# Design review: a nanobody against guanylate kinase

Target, guanylate kinase from a candidate-phylum bacterium: MMQRGSFPHKMVVVTGPPAVGKDAIADELIKWLPLRKVITTTTREPRPGEKRGIDYHFVSKRRFEEMITNDLMVESVQYAGHYYGTQRRDMRRPALEGLVPLLRVDPTEAIEIQQTQPEALVIFLKPQSLSTIKKRLIARGSSLDEIDKRLRLAKEAMRSEPVFAYSVTNLDGKLEETVRTVKKIVRRYLGL

Starting nanobody, numbered sequentially along the chain: EVQLVESGGGLVQPGGSLRLSCVGSGRTFSDPNVGWYRQAPGQEPEFLARIVGSDITTYADSVKGRFTISRDLAKSTVYLQMDYLKPEDTAVYYCNALDGRYDAEAWGQGTQVTVSS

The predicted pose of the binder on its target:
């Protein structure tokens, strides 16, 4: 008989549009709060530069579907023809080391988590403006086509903002203020 | 590269106390997230205690009430005070510092603690 419900009560999820700064915020949170980044699982192929066991656990569709059937996933979604999700074992490891799992996922996966995991803290990061995202893409030399694609994805992600209970603006040039705001929310959630 | 050095281990009688130290060397030790672990021969490492920042602490159930983690920021040192030691506390004790990446990235070489009459 398969055991159900053995999962830490608390988790922190940071989500938002592409290029909003999820990683920078998460890195600062981990320095000052008892959090551990969780590696999620996908069926898509690695992109150039992505590493197995660091960016994702990359698995076959069949393997992923077996994990769903055997209740080995805390959450899973289909997005752009691929599965994405989080394994129960990857969520349990932080708790065994006195840490709360921290997930950085796209809004589609974050919505699923908020709906199915009532103990989760989900924070939507939004840019100060869409022009901020455009400036970042220009500064790193993205093509006009890539900039256009990224801005469309960012607009779509921003339409999902009202679904989230917590929303924080990542202010241009003021990462410390944004981190302070997010830390206050997370500290209250953790009872610290 | 940060190197961590554990010290303070040794032989102690059951019911005794030891204080372990974890010191960063080679740079200013500013890592805010430090954990203590132990490993007995033939066993997997066991998490014991964690301190984040100056005052956020977490303990494994097996040591809660007997072990206390603390830090002295001026000395860049994290301590593990171990009281009421039992023979099953015999192990090599390690500290680690987490730097915001996926796994612990800096570990010490360990210090032996032996509890026996």
């Amino acid at each position: 008989m398969m055991q159900r419900g053995s999962f830490p009560h608390k988790m922190v999820v940071v989500t938002g549009p592409p290029a909003v700064g999820k990683d920078a915020i998460a890195d600062e949170l981990i320095k000052w709060l008892p959090l551990r980044k969780v590696i999620t699982t996908t069926t898509r192929e690695p992109r150039p530069g992505e590493k197995r066991g660091i960016d994702y656990h990359f698995v076959s569709k069949r393997r992923f579907e077996e994990m769903i059937t055997n209740d080995l996933m805390v959450e899973s979604v289909q997005y752009a023809g691929h599965y994405y999700g989080t394994q129960r074992r990857d969520m349990r490891r932080p708790a065994l080391e006195g840490l709360v799992p921290l997930l950085r996922v796209d809004p589609t996966e974050a919505i699923e988590i908020q709906q199915t995991q009532p103990e989760a803290l989900v924070i939507f990061l939004k840019p100060q403006s869409l022009s901020t995202i455009k400036k970042r893409l220009i500064a790193r030399g993205s093509s006009l086509d890539e900039i256009d694609k990224r801005l469309r994805l960012a607009k779509e992600a921003m339409r999902s903002e009202p679904v989230f209970a917590y929303s924080v603006t990542n202010l241009d040039g003021k990462l410390e203020e944004t981190v302070r705001t997010v830390k206050k929310i997370v500290r209250r959630y953790l009872g610290l | 590269e940060v190197q961590l050095v554990e010290s303070g281990g040794g032989l102690v009688q059951p019911g005794g106390s030891l204080r372990l130290s974890c010191v960063g060397s080679g740079r200013t030790f500013s890592d805010p997230n430090v954990g203590w672990y132990r490993q007995a021969p033939g066993q997997e490492p066991e998490f014991l205690a964690r301190i984040v920042g100056s005052d956020i602490t977490t303990y494994a159930d097996s040591v809660k009430g007997r072990f206390t983690i603390s830090r002295d920021l001026a000395k860049s040192t994290v301590y593990l005070q171990m009281d009421y030691l039992k023979p099953e506390d015999t192990a090599v004790y390690y500290c680690n510092a987490l730097d915001g990446r996926y796994d612990a990235e800096a570990w010490g070489q360990g210090t032996q603690v032996t509890v026996s009459s």

All structures and binding outcomes here were predicted by computation, and none was measured in an assay.

## 1. Arg50→Leu

The binder's Arg50, in CDR2, hydrogen-bonded to the backbone of target Glu97 and lay against target Leu99. The predicted effect of Arg50→Leu was strongly unfavorable for binding. No reliable complex emerged, and the mutation was dropped. Leucine's side chain cannot donate a hydrogen bond, which probably cost an anchor.

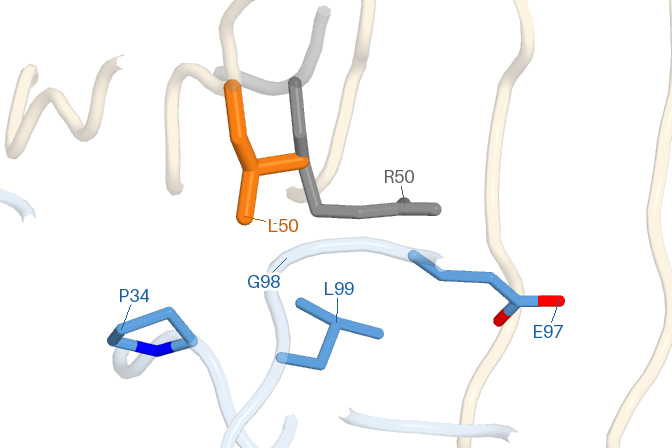
Arg50→Leu near target Glu97 and Leu99, with the old side chain gray, the new one orange and target residues blue. In every panel, a dashed line is a polar contact in that particular model; the text goes by what most predictions agree on, which may be fewer bonds.

## 2. Ile56→Val and Gly100→Val

Binder Ile56 (CDR2) rested on target Pro34 and Leu192, while Gly100 (CDR3) grazed target Ile30 and Lys37. Judged against the starting design, the variant's predicted hold was neither firmer nor looser. Val56 kept both partners, Val100 met target Ile30, and the pose shifted, bringing binder Thr58 against target Pro34. The added contacts brought no evident gain, and the pair was not kept.

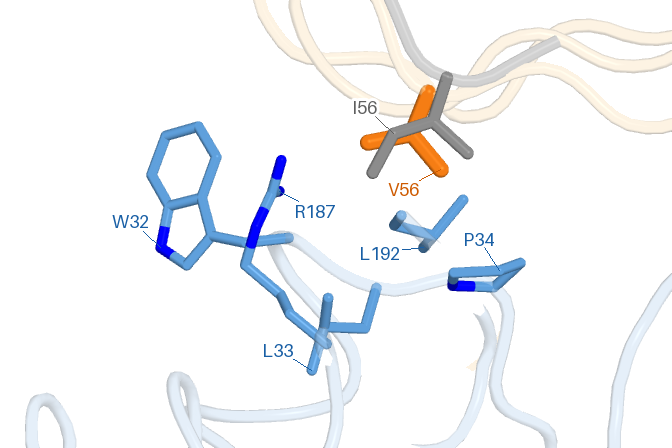
Ile56→Val near target Pro34 and Leu192.

## 3. Ile56→Val and Thr58→Val

Ile56→Val was next paired with a mutation at CDR2's Thr58, which only brushed target Gly98. This mutant looked like an improvement in the prediction and became the best design so far. Val56 retained target Pro34 and Leu192, and Val58 settled against target Pro34 and Gly98, although binder Tyr37 stopped packing against target Glu97. Trading a hydroxyl for a methyl plausibly suited this nonpolar patch, but neither mutation was tested alone.

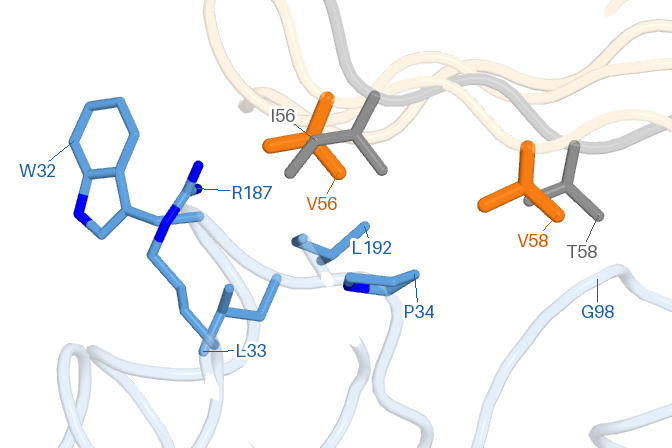
Ile56→Val and Thr58→Val near target Pro34, Gly98 and Leu192.

## 4. Ser54→Glu

Binder Ser54, in CDR2, had no lasting contact with the target. According to the prediction, the Ser54→Glu variant bound about as well as the best design so far. The glutamate just reached target Trp32, apparently too peripheral a contact to matter, and was not retained.

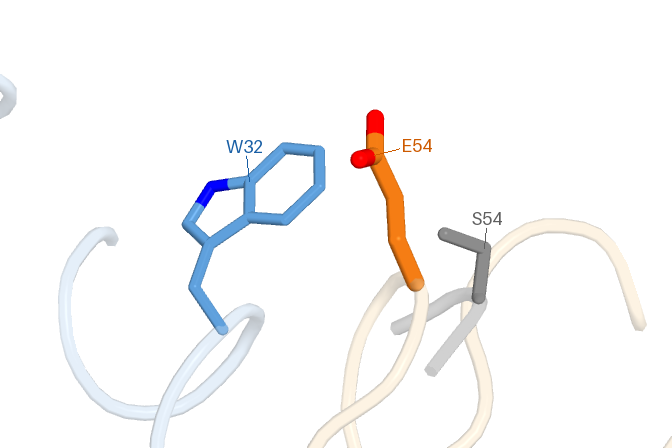
Ser54→Glu near target Trp32.

## 5. Val52→Ala and Val56→Phe

In CDR2, binder Val52 sat against target Trp32, Leu33 and Pro34, and Val56 against target Pro34 and Leu192. Predicted binding after these mutations was far worse than that of the best design so far. The pair gave no dependable pose and was discarded. Alanine may have left a gap, or the phenyl ring may have crowded the patch.

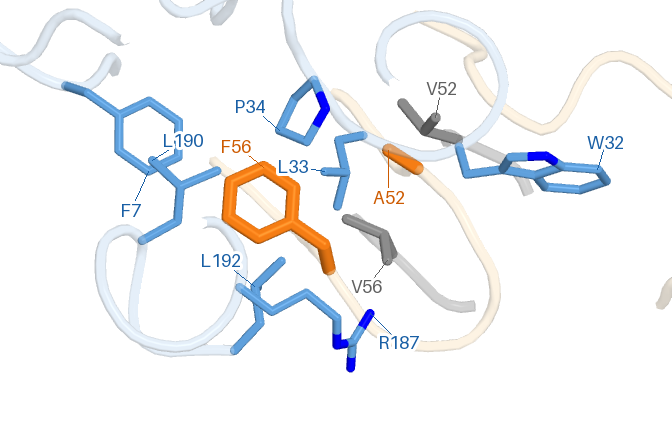
Val52→Ala and Val56→Phe near target Trp32, Leu33, Pro34 and Leu192.

## 6. Leu98→Glu

The binder's Leu98, in CDR3, leaned on target Arg36. The modelled effect of Leu98→Glu was unfavorable for binding, so leucine stayed. Glu98 did form a salt bridge with that arginine, and new hydrogen bonds joined binder Tyr37 to target Glu97 and the backbones of binder Gly100 and target Lys37. Since binder Asp103 already paired with the arginine, a second acid may have been worth less than the nonpolar packing it replaced.

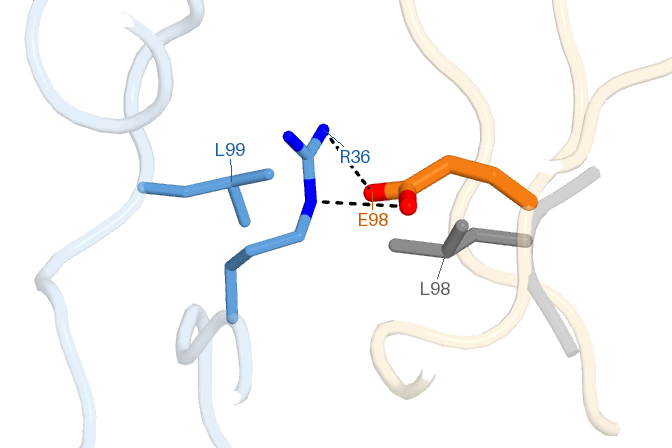
Leu98→Glu beside target Arg36 and Leu99.

## 7. Ala104→Glu

Binder Ala104, in CDR3, made no persistent target contact. Against the best design so far, the Ala104→Glu variant's computed hold was essentially unchanged. Glutamate found no partner either, suggesting a position outside the interface, and was not adopted.

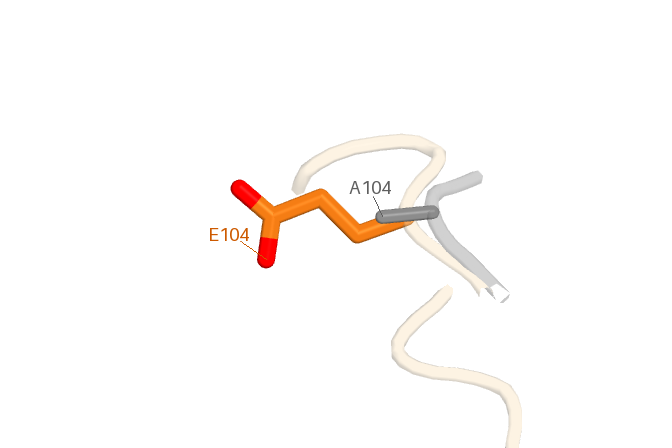
Ala104→Glu, with no target residue near enough to draw.

## 8. Arg101→Asp

Binder Arg101, in CDR3, lightly touched target Asp27 and Lys37. In the prediction, the Arg101→Asp mutant looked like a step backward, and it was set aside. Asp101 formed a salt bridge with target Lys37 but also sat close to target Asp27. Repulsion between the two acids may have outweighed the new pairing.

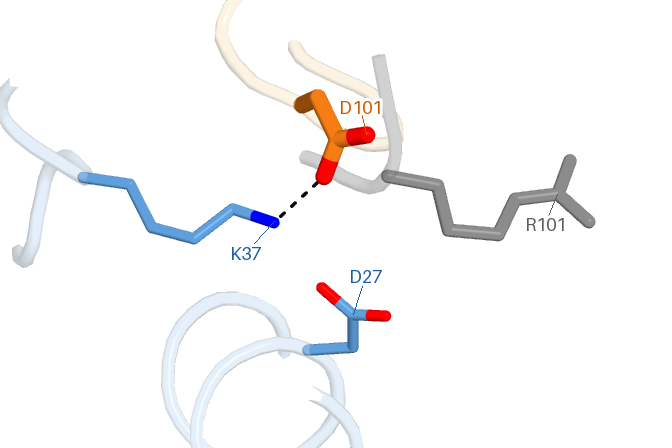
Arg101→Asp near target Asp27 and Lys37.

## 9. Pro32→Tyr

Binder Pro32, in CDR1, had touched target Lys31 and Trp32 in the starting design but had no regular contact by this stage. The Pro32→Tyr variant was predicted to bind far better than the best design so far and took its place. Tyr32 had no regular contact either, though binder Arg101 now packed against target Asp27. The contacts did not explain so large a gain; removing proline's backbone constraint may have let the loops settle differently.

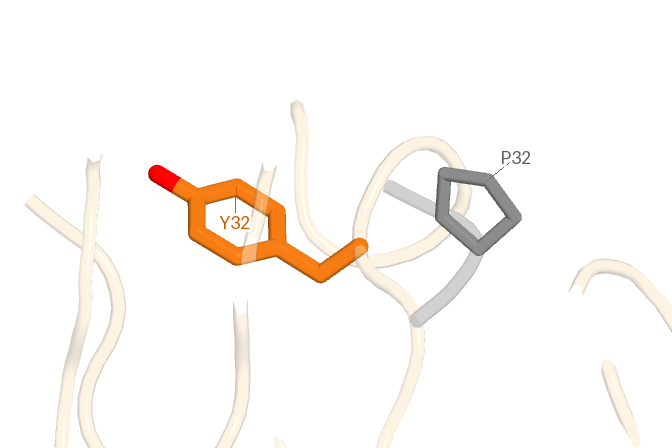
Pro32→Tyr, with the old binder laid onto the new pose and no target residue near enough to draw.

## 10. Val56→Ile and Glu105→Ser

Binder Val56 contacted target Pro34 and Leu192, and Glu105 (CDR3) lay near the like-charged target Glu97. Expected binding after the two mutations was much weaker than that of the best design so far, and neither was kept. Ile56 additionally reached target Leu33, while Ser105 had no stable partner. The pose shifted, separating binder Val58 from target Pro34 and binder Arg101 from target Asp27. That rearrangement may have cost more than removing the repulsion saved.

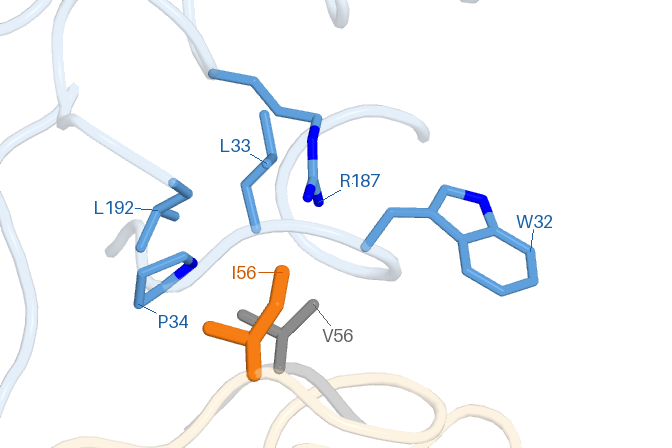
Val56→Ile near target Leu33, Pro34 and Leu192.

## 11. Arg50→His and Asp103→Asn

Binder Arg50 engaged the backbone of target Glu97 along with target Leu99, and Asp103 (CDR3) formed a salt bridge with target Arg36. The pair's predicted effect was unfavorable for binding, and it was dropped. His50 preserved both interactions, while Asn103 hydrogen-bonded to the backbone of target Lys37 and binder Glu105 took over the salt bridge. Binder Phe47 lost target Leu96, and Val58 lost target Gly98. Thinner packing was a plausible cause, attributable to neither mutation alone.

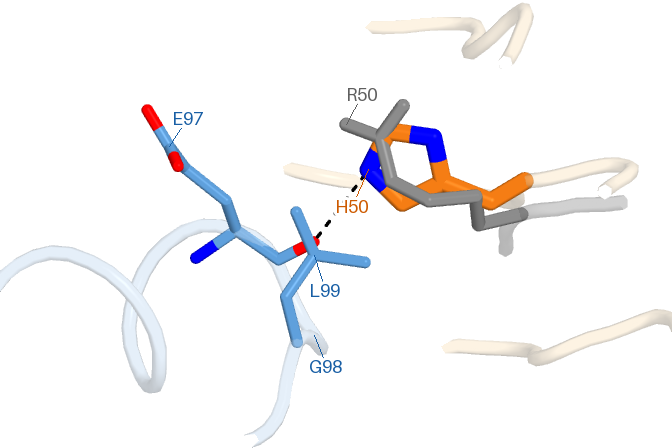
Arg50→His near target Glu97, Gly98 and Leu99.

## 12. Gly100→Arg and Glu105→Val

Binder Gly100 skimmed target Ile30 and Lys37, and Glu105 sat near target Glu97. Judged against the best design so far, this variant's modelled hold was much looser, so it went no further. Arg100 approached the positive target Lys31, and Val105 made no lasting contact. In the shifted pose, binder Leu98 left target Arg36, and binder Arg101 lost both target Asp27 and its backbone hydrogen bond to target Lys37. Repulsion or bulk at binder position 100 could have displaced CDR3, though losing Glu105 may also have mattered.

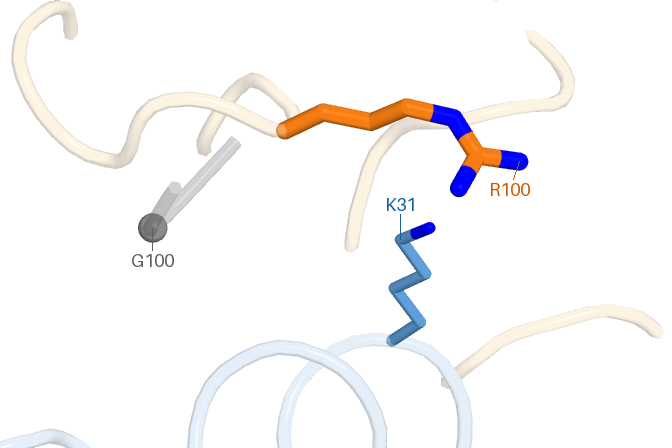
Gly100→Arg near target Lys31, with the old binder laid onto the new pose.

## 13. Val58→Ser

Binder Val58 nestled against target Pro34 and Gly98. The Val58→Ser mutant looked like a large step backward in the prediction, and valine stayed. Serine hydrogen-bonded to the backbone of target Gly98 but gave up the packing, and binder Arg101 lost its backbone bond to target Lys37. Consistent with step 3, the site appeared to favor nonpolar bulk over a hydroxyl.

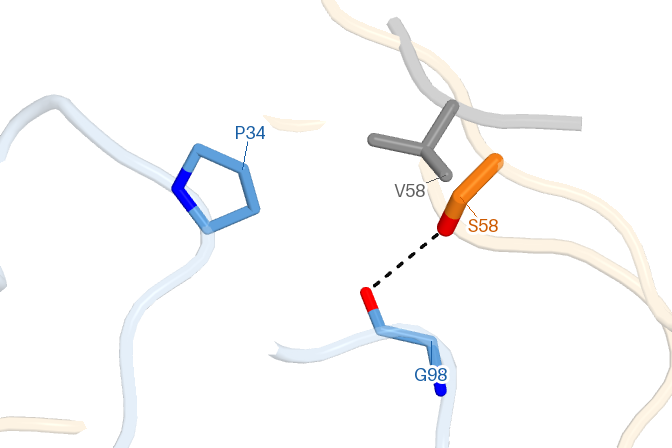
Val58→Ser beside target Pro34 and Gly98.

## 14. Gly100→Glu

Binder Gly100 made only glancing contact with target Ile30 and Lys37. According to the prediction, the Gly100→Glu variant bound far worse than the best design so far, and it was rejected. Glu100 pressed against target Ile30 and Arg36 and formed a salt bridge with the latter. Meanwhile, binder Leu98 and Asp103 both lost that arginine, and binder Arg101 lost its bond to target Lys37. The new side chain seemed to displace more useful interactions than it supplied.

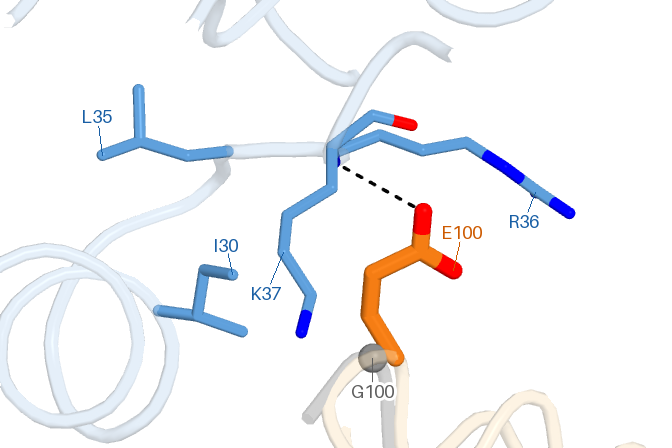
Gly100→Glu near target Ile30, Arg36 and Lys37.

## 15. Val52→Trp and Thr57→Tyr

Binder Val52 fitted against target Trp32, Leu33 and Pro34, whereas Thr57, also in CDR2, had no consistent contact. Computed binding after these mutations fell far below that of the best design so far. No credible pose was found, and both were abandoned. Tryptophan was probably too large for the valine's site, although the tyrosine's share remained unknown.

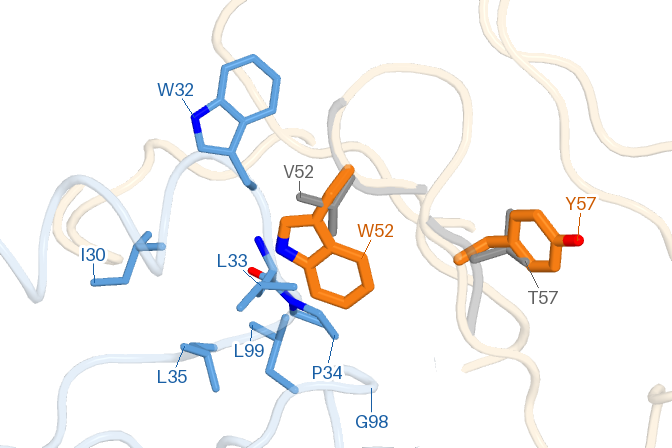
Val52→Trp and Thr57→Tyr, laid onto the earlier design's pose near target Trp32, Leu33 and Pro34.

## 16. Val52→Ile and Leu98→His

Binder Val52 contacted target Trp32, Leu33 and Pro34, and binder Leu98 lay along target Arg36. The predicted effect was strongly unfavorable for binding, and the pair was not carried forward. Ile52 kept the same partners, and His98 added a hydrogen bond to the arginine while still packing against it. Only the contact between binder Phe47 and target Leu96 disappeared, which did little to explain so large a decline.

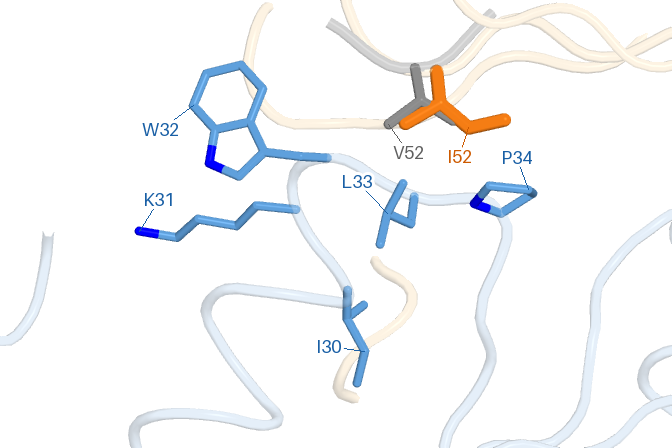
Val52→Ile near target Trp32, Leu33 and Pro34.

## 17. Arg50→Phe

Binder Arg50 still hydrogen-bonded to the backbone of target Glu97 and rested on target Leu99. Compared with the best design so far, the Arg50→Phe variant's predicted hold was far looser, and arginine stayed. As with leucine, no reliable complex formed. Of the replacements tried, only histidine could donate a hydrogen bond and only it kept a pose, suggesting that this bond helped position the binder.

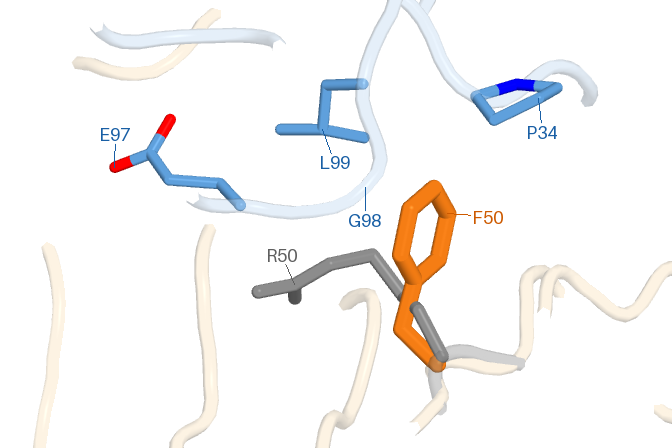
Arg50→Phe, laid onto the earlier design's pose near target Glu97 and Leu99.

## The final design and what the target favored

The best design overall came from step 9 and carried Pro32→Tyr, Ile56→Val and Thr58→Val. It was predicted to bind far better than the starting nanobody, through a confidently modelled interface.

Final sequence: EVQLVESGGGLVQPGGSLRLSCVGSGRTFSDYNVGWYRQAPGQEPEFLARIVGSDVTVYADSVKGRFTISRDLAKSTVYLQMDYLKPEDTAVYYCNALDGRYDAEAWGQGTQVTVSS

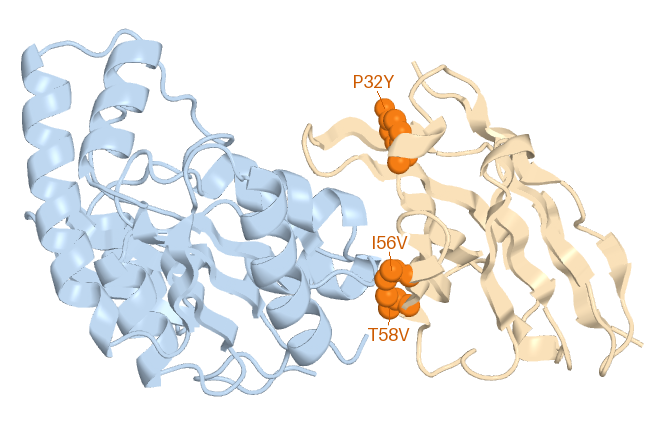
The final complex, with the target pale blue, the binder pale orange and side chains differing from the start as orange spheres.

The predictions favored compact nonpolar side chains around target Pro34. Binder Val52, Val56 and Val58 surrounded it and also reached target Trp32, Leu33, Gly98 and Leu192. Alongside them, framework Phe47 covered target Leu96 to Gly98, and binder position 50 appeared to need a donor, preferably arginine, for the backbone of target Glu97.

In CDR3, the favored arrangement set binder Leu98 and Asp103 against target Arg36, kept glycine at binder position 100, and placed Arg101 against target Asp27 and Ile30 with a backbone bond to target Lys37. In CDR1, tyrosine was strongly preferred to proline at position 32, despite making no steady contact.

The predictions argued against purely nonpolar residues at binder position 50, serine at 58, and acids at 98, 100 or 101, even when those acids formed salt bridges. Resizing Val52 or Val56, or replacing Glu105 despite its like-charged neighbor, also warranted caution, though that evidence came only from paired mutations.